# Fitting a nanobody to a subunit of an SCF ubiquitin ligase

A phenylalanine sits on a helix of the target, an SCF E3 ubiquitin ligase subunit from the Sordariomyceta fungi. Aliphatic side chains lie nearby, and a lysine-bearing loop follows a second helix. All structures and binding outcomes described here come from computation, not measurement.

Target sequence: MSEGSTTNIVLVSNDGASITVDRAVAERSMLIKNMLEDLGDGVLSTPVPIPNVNEAVLRKVIEWAEHHKHDPVPATDDDSDSRKKTTDIEEWDQKFMQVDQEMLFEIILAANYLDIKALLDVGCKTVANMIKGKVSGGDPKNLQHHQ

Starting nanobody: DVQLVESGGGLVQAGGSLRVSCAASGRTSRIGVMGWFRQAPGKEREFVAAILWIIGETYYADSVKGRFTISRDSAKNTVYLQMNSLKPEDTAVYYCAAIKNLWGSNFEDGSDYDYWGQGTQVTVSS

This is the structural model for those sequences.
């Protein structure tokens, strides 16, 4: 095969670390994907600054994106009832989210900033599962067990 | 440490509205949940509403759903409880509370809350 890795993107964290990733990994972020599309063909080696995410958090986000880089892009119309998916976190993602609470919150904030809906969804489900109250809520009329 | 200060309580006629506020100060970057509880005379303190700080998800006791709204102002570290269609049975001291560590916490269980305000009295006249 005469073509090796065709495109790498350099991400720069807010504390100045440079991290090289495949374009496919970087484009799990819709923010980065749109930025790269707006810049066109001539900016393949230009570092992409990530001003709101430090190196430690960015490396965690990249770890997740590496694992999920071939996942299908979510359909646009499933956001209205994300509660249906709250309890179904795949095993790899569960282990990935076994971090201290400060890191978990930083991952969630980074996923929101970078517009990584699947990572944000896993983060939100993880937070909801950490709390053993009535997170799954449901119909107020039909949920009669409130002790 | 986190300190919570409620304000906005008072006397209101049945059917009326009132908004109470809770300002958090100190090490607020580690708050996981902000919640409201209430205690009527002779009754146990009961859960009213909670907000999961990082994601903004809100939860309500069945008795207040559709009438009360919890909200937050992240810049001011303040949580609000908008109480509409008030009933005499809503009369209570309303407490703001916070959970720092989410692991294993139950936001409806007051014993899981790490920080508590002093309370503000809400009285609904019939």
């Amino acid at each position: 095969m005469s073509e090796g890795s065709t495109t790498n993107i350099v991400l720069v964290s807010n504390d100045g670390a440079s991290i090289t990733v495949d374009r496919a990994v970087a484009e799990r972020s819709m923010l980065i994907k749109n930025m790269l599309e707006d810049l066109g063909d001539g900016v393949l080696s230009t570092p992409v600054p990530i001003p709101n995410v430090n190196e430690a958090v960015l490396r965690k986000v990249i770890e997740w994106a590496e694992h999920h880089k071939h996942d299908p892009v979510p359909a646009t119309d499933d956001d209205s009832d994300s509660r249906k998916k709250t309890t179904d976190i795949e095993e790899w993602d569960q282990k990935f989210m076994q971090v201290d609470q400060e890191m978990l919150f930083e991952i969630i904030l980074a996923a929101n900033y970078l517009d990584i809906k699947a990572l944000l969804d896993v983060g939100c489900k993880t937070v909801a599962n950490m709390i053993k109250g009535k997170v799954s809520g449901g119909d107020p009329k039909n949920l009669q067990h409130h002790q | 440490d986190v300190q919570l200060v409620e304000s906005g309580g008072g006397l209101v006629q049945a059917g009326g509205s009132l908004r109470v506020s809770c300002a958090a100060s100190g090490r607020t970057s580690r708050i996981g949940v902000m919640g409201w509880f209430r205690q009527a005379p002779g009754k146990e303190r009961e859960f009213v509403a909670a907000i999961l700080w990082i994601i903004g998800e809100t939860y309500y006791a069945d008795s207040v759903k559709g009438r009360f709204t919890i909200s937050r102002d992240s810049a001011k570290n303040t949580v609000y409880l908008q109480m509409n269609s008030l009933k005499p049975e809503d009369t209570a001291v309303y407490y703001c509370a916070a959970i720092k560590n989410l692991w294993g916490s139950n936001f409806e269980d007051g014993s899981d809350y790490d920080y508590w305000g002093q309370g503000t009295q809400v009285t609904v006249s019939s």

Numbering is sequential along each chain, with no antibody scheme applied. Target residues are marked as such; all others are the nanobody's.

Initially, CDR2 meets the target's helices, while CDR3 runs from the target's Gln101 into its loop. Each variant is made from the current lead and compared with it.

## 1. Glu57Ile

What does replacing a CDR2 glutamate with isoleucine do? Glu57Ile is predicted to weaken binding greatly. Glu57 has no steady target contact, yet the variant cannot be docked with confidence. The contacts offer no explanation, and the starting design stays.

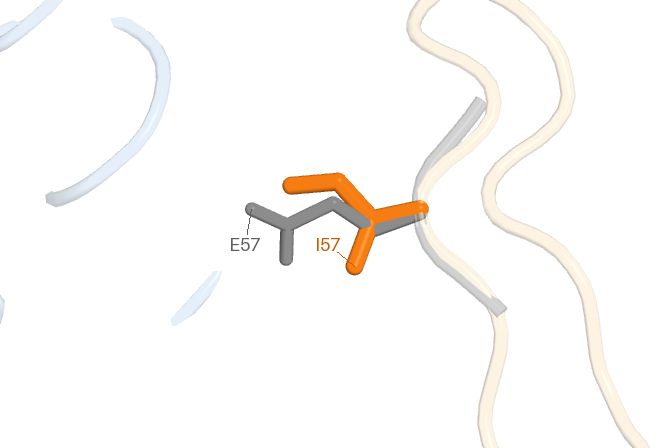
Glu57Ile laid onto the earlier pose, old side chain gray and new orange, with no target residue (blue elsewhere) close enough to draw. Dashes in these pictures mark polar contacts in a single prediction; the description keeps to bonds found in a majority of the models.

## 2. Leu52Ile and Asn106Asp

How do Leu52Ile in CDR2 and Asn106Asp in CDR3 fare together? Predicted binding is about unchanged. The pose shifts, and position 52 keeps the target's Ile131 but loses its Val127. Position 106 leaves the target's Gly133 without finding a steady partner. Neither mutation is kept.

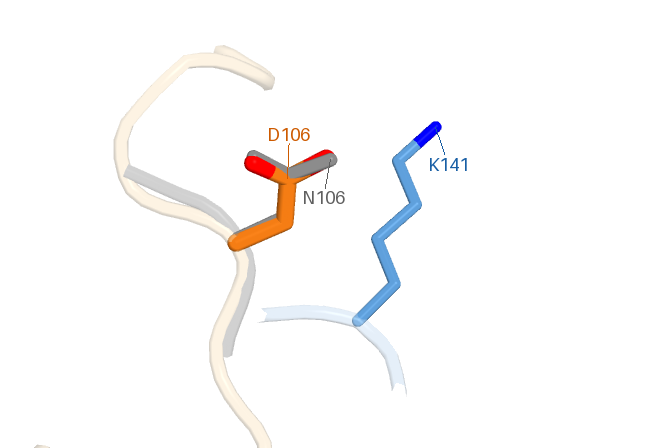
Asn106Asp with target Lys141, the old binder laid onto the new pose.

## 3. Phe107Leu

What happens when a CDR3 ring becomes aliphatic? Phe107Leu is expected to enhance affinity, and becomes the current lead. Phenylalanine touches the target's Ile131 and Val135, leucine only the former. As the nanobody resettles, Ile55 gains the target's Val127, so the smaller side chain may let CDR2 sit more snugly.

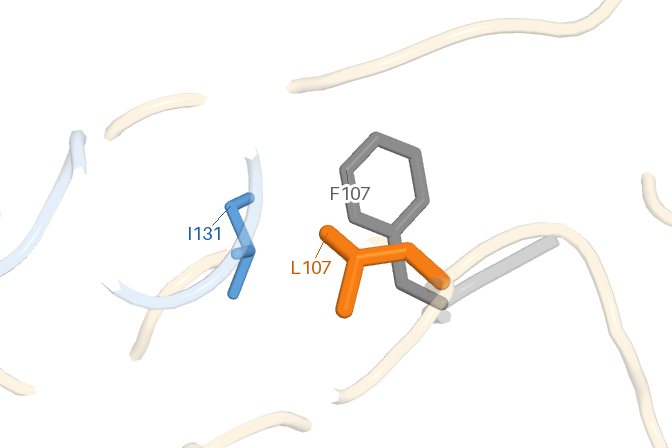
Phe107Leu with target Ile131, the old binder laid onto the new pose.

## 4. Leu102Tyr

What about the reverse kind of change elsewhere in CDR3? Leu102Tyr is predicted to bind far worse. Leu102 hydrogen-bonds through its backbone to the target's Gln101 and nestles among that residue, Phe105, Met130 and Ile131. With tyrosine no reliable pose emerges, perhaps because a long, rigid side chain fits this niche poorly.

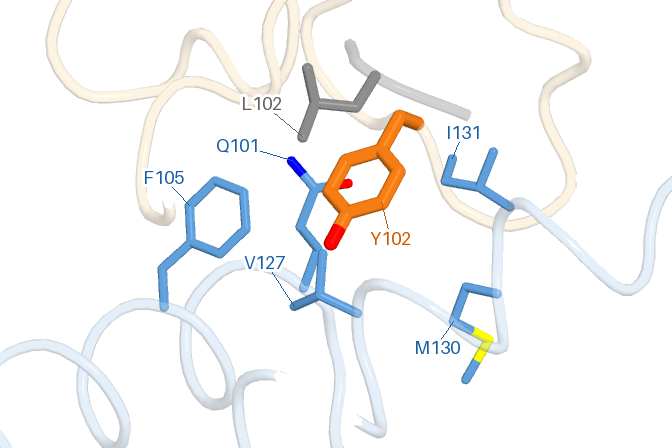
Leu102Tyr with target Gln101, Phe105, Val127, Met130 and Ile131.

## 5. Ile54Phe

How does an aromatic residue do in CDR2? Ile54Phe is far inferior by the score. Isoleucine spans the target's Phe105, Ile108, Leu109 and Val127, whereas the ring retains only the first. The pose moves, and Ile55 trades the target's Val127 for Ile108. Shape seems to matter here as well as hydrophobicity.

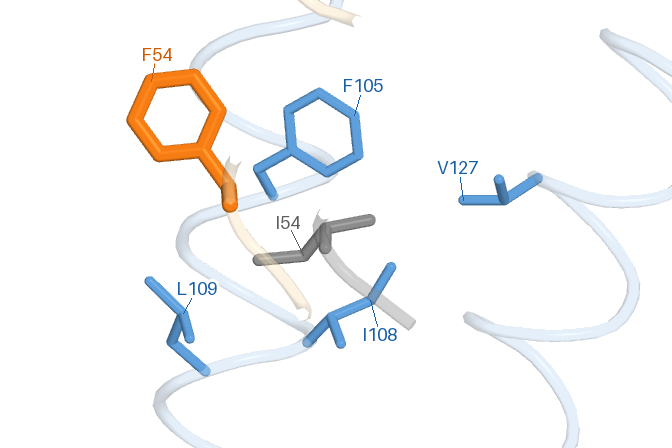
Ile54Phe with target Phe105, Ile108, Leu109 and Val127.

## 6. Val33Pro and Asn106Asp

What follows from pairing Val33Pro in CDR1 with Asn106Asp? The pair is predicted to strengthen binding, and both mutations carry forward.

Position 33 has no steady target contact before or after, though proline may restrain the loop. Position 106, unengaged in the current lead, now rests against the target's Lys132, whose positive charge plausibly suits aspartate. Trp53 gains the target's Phe105, while Leu102 stops packing against its Gln101. Neither mutation is tested alone, so the credit cannot be divided.

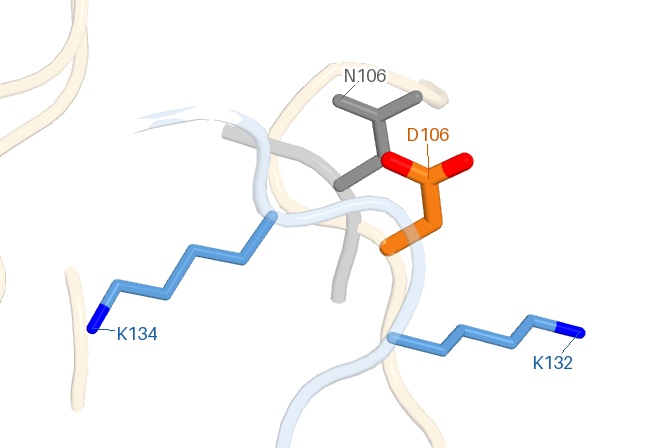
Asn106Asp with target Lys132 and Lys134.

## 7. Ile54Phe and Glu57Ile

How do Ile54Phe and Glu57Ile behave in combination? They are expected to reduce affinity sharply. In the current lead, Ile54 bridges the target's helices and Glu57 grazes its Ser136; the variant has no dependable pose. Each mutation has already scored poorly alone, so either could be responsible.

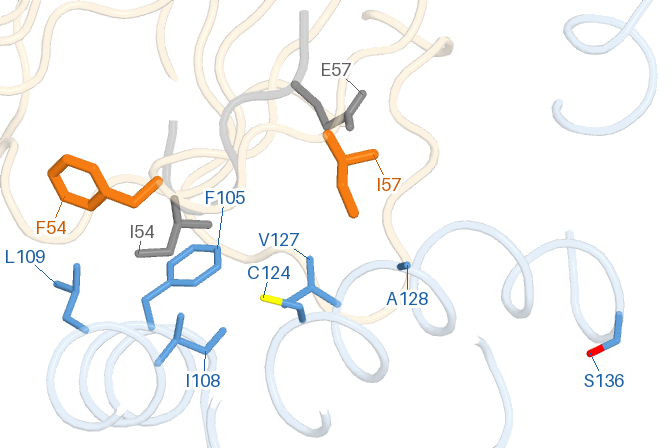
Ile54Phe and Glu57Ile with target Phe105, Ile108, Leu109, Cys124, Val127, Ala128 and Ser136.

## 8. Glu57Ile, Leu102Tyr and Ser105Ala

What if Glu57Ile joins Leu102Tyr and Ser105Ala in CDR3? Predicted binding is much worse, and the model cannot settle on a placement. The current lead's Ser105 pairs backbone to backbone with the target's Lys132, a bond alanine could also make. That casts more suspicion on the other two mutations, without proving anything.

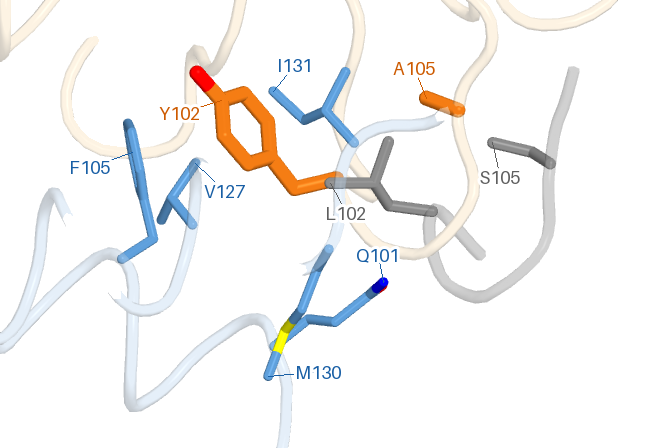
Leu102Tyr and Ser105Ala with target Gln101, Phe105, Val127, Met130 and Ile131.

## 9. Ile54Phe and Trp103Asn

What comes of adding a ring with Ile54Phe and removing one with Trp103Asn? This variant is heavily inferior by the score. Asn103 touches the target's Met130, as tryptophan does, but Phe54 keeps only the target's Ile108 and Leu109. In the shifted pose, Leu102 takes over the target's Val127 from Leu52, and Trp53 loses the target's Phe105. Given variant 5, Phe54 is the likelier cause.

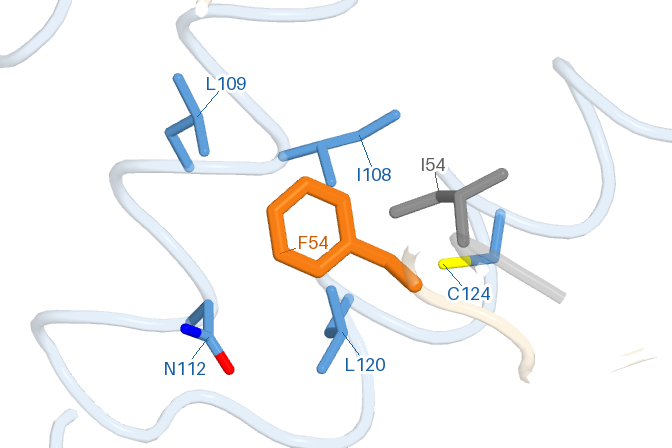
Ile54Phe with target Ile108, Leu109, Asn112, Leu120 and Cys124, the old binder laid onto the new pose.

## 10. Leu102Tyr

How does Leu102Tyr fare alone on the current lead? It is again predicted to weaken binding severely. Tyrosine keeps leucine's contacts and adds packing against the target's Gln101 and Val127. However, the pose shifts, and Leu52, Trp53 and Ile54 lose the target's Val127, Phe105 and Ile108, respectively. The ring appears to gain its contacts at CDR2's expense.

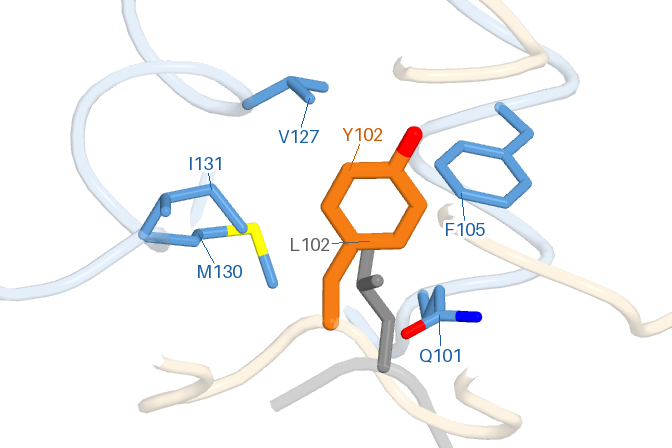
Leu102Tyr with target Gln101, Phe105, Val127, Met130 and Ile131.

## 11. Ile31Phe, Ile55Val and Leu107Ile

What does one hydrophobic swap in each CDR do? Together, Ile31Phe, Ile55Val and Leu107Ile are predicted to bind far worse.

Phe31 presses on the target's Phe105 and Leu109, where isoleucine only brushes the surface, and the new pose lets Arg30 form a salt bridge with the target's Glu106. But the shorter Val55 keeps the target's Cys124 without its Val127, Ile107 only skims the target's Ile131, and Trp53 loses the target's Phe105. These losses may outweigh CDR1's gains.

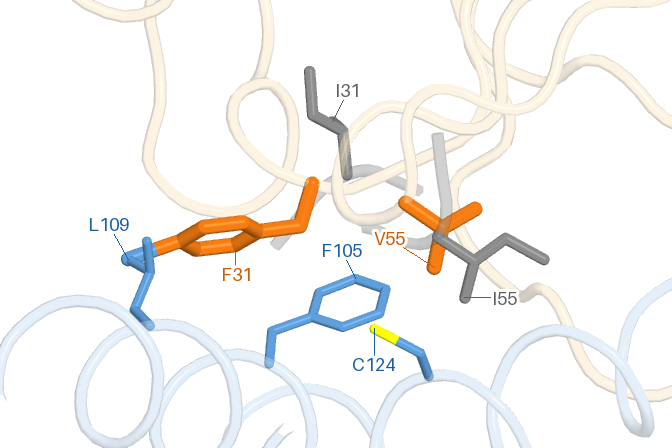
Ile55Val and Ile31Phe with target Phe105, Leu109 and Cys124, the old binder laid onto the new pose.

## 12. Glu57Ile, Trp103Asn and Ser105Ala

What happens when Glu57Ile, Trp103Asn and Ser105Ala are combined? The variant is superior by the score and becomes the current lead.

Ile57 lies against the target's Ser136, which glutamate only grazes. Asn103 preserves contact with the target's Met130, and Ala105 the backbone bond to its Lys132. All three mutations appear in earlier poor variants, and Glu57Ile alone harms the starting design, so context evidently matters. These modest contact changes do not reveal which one helps.

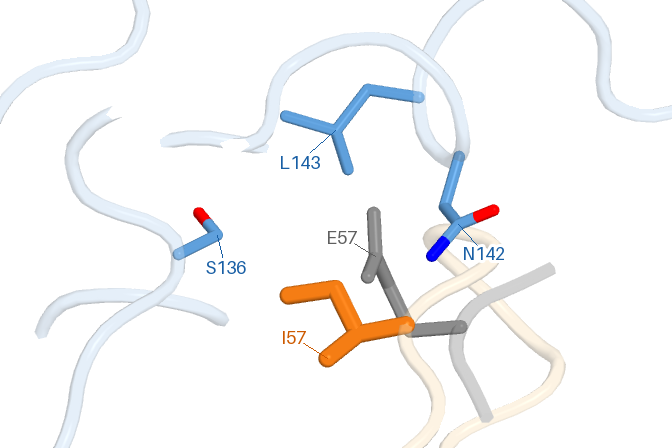
Glu57Ile with target Ser136, Asn142 and Leu143.

## 13. Ile54Leu and Ala105Gln

How does the isomer swap Ile54Leu do alongside Ala105Gln? The pair is expected to reduce affinity steeply. Gln105 keeps the backbone bond, but Leu54 holds only the target's Phe105. As the pose shifts, Trp53 loses that residue, and Ile55 exchanges the target's Cys124 and Ala128 for Ile108. Isoleucine's branching close to the backbone may be important, although Gln105 could also contribute.

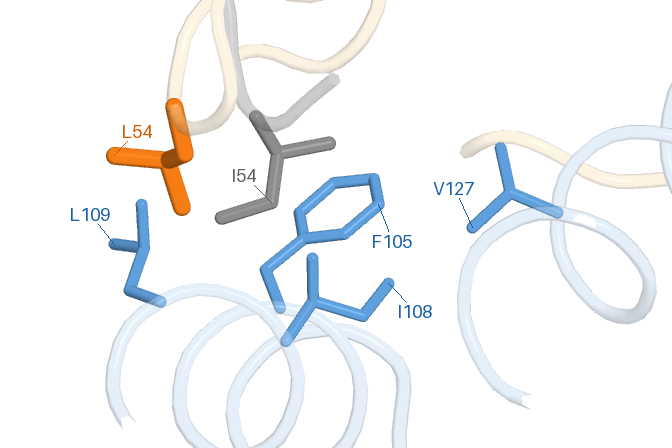
Ile54Leu with target Phe105, Ile108, Leu109 and Val127.

## 14. Ile31Leu and Leu52Gln

What is the effect of Ile31Leu with Leu52Gln? Predicted binding weakens greatly. Position 31 remains marginal, while Gln52 keeps the target's Val127 but loses its Ile131. The altered pose brings Arg30 to the target's Gln101 and Glu102, and Tyr59 to its Val135. Ile52 sheds a contact in variant 2 without a net penalty, so the polar amide may be the problem here.

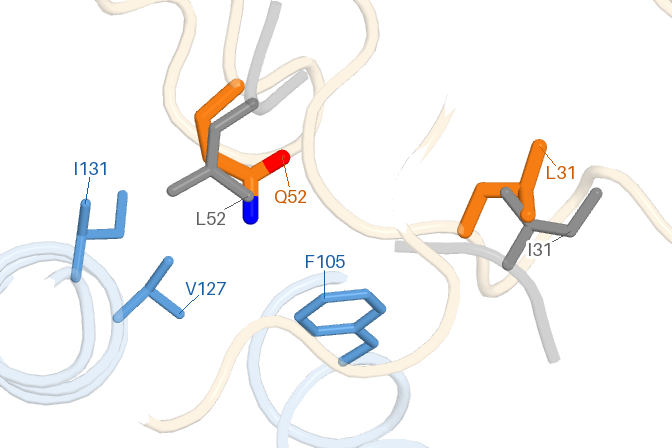
Leu52Gln and Ile31Leu with target Phe105, Val127 and Ile131.

## 15. Ile55Met and Ala105Met

How do two flexible methionines, Ile55Met and Ala105Met, perform? They are predicted to bind much worse. Met55 keeps the target's Cys124 and Val127 but loses Ala128, while Met105 preserves the backbone bond. The pose shifts: Arg30 gains the target's Phe105 and a salt bridge to Glu106, but Ile54 and Asn103 lose the target's Val127 and Met130, respectively. Either longer side chain might disturb the fit.

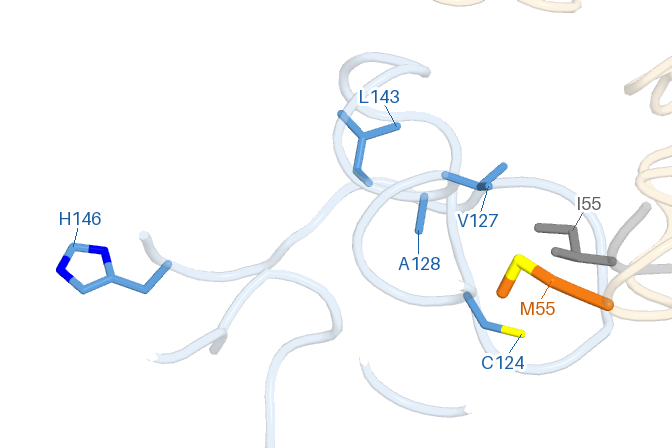
Ile55Met with target Cys124, Val127, Ala128, Leu143 and His146.

## The resulting design

Variant 12 is the overall best, with a confidently modelled interface and far better predicted binding than the start. It carries Val33Pro, Glu57Ile, Trp103Asn, Ser105Ala, Asn106Asp and Phe107Leu.

Final nanobody: DVQLVESGGGLVQAGGSLRVSCAASGRTSRIGPMGWFRQAPGKEREFVAAILWIIGITYYADSVKGRFTISRDSAKNTVYLQMNSLKPEDTAVYYCAAIKNLNGADLEDGSDYDYWGQGTQVTVSS

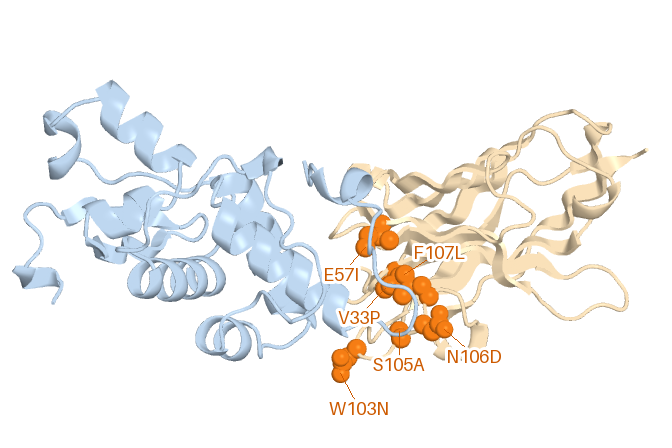
The final complex, target pale blue and nanobody pale orange, with side chains changed from the start as orange spheres.

## What this target wants

On the target's hydrophobic patch, the predictions favor branched aliphatic side chains. Ile54 spans the target's Phe105, Ile108, Leu109 and Val127, and Ile55 covers its Cys124, Val127 and Ala128. Leu52, Leu102 and Leu107 gather around the target's Ile131, while Trp53 meets its Phe105.

Beside the patch, they favor backbone hydrogen bonds: from Lys100 and Leu102 to the target's Gln101, Gly104 to its Met130, and Ala105 to its Lys132. Acidic residues seem to suit the target's lysines, with Asp106 against its Lys132 and Glu108 salt-bridged to its Lys134, whose backbone also hydrogen-bonds with Tyr59. Ile57 is favored only in the final combination.

The predictions argue against rings at 54 and 102. Less certainly, because these mutations come in groups, they disfavor leucine at 54, valine or methionine at 55, glutamine at 52 and long side chains at 105. Extra CDR1 contacts rescue no variant, so preserving the joint fit of CDR2 and CDR3 appears to matter most.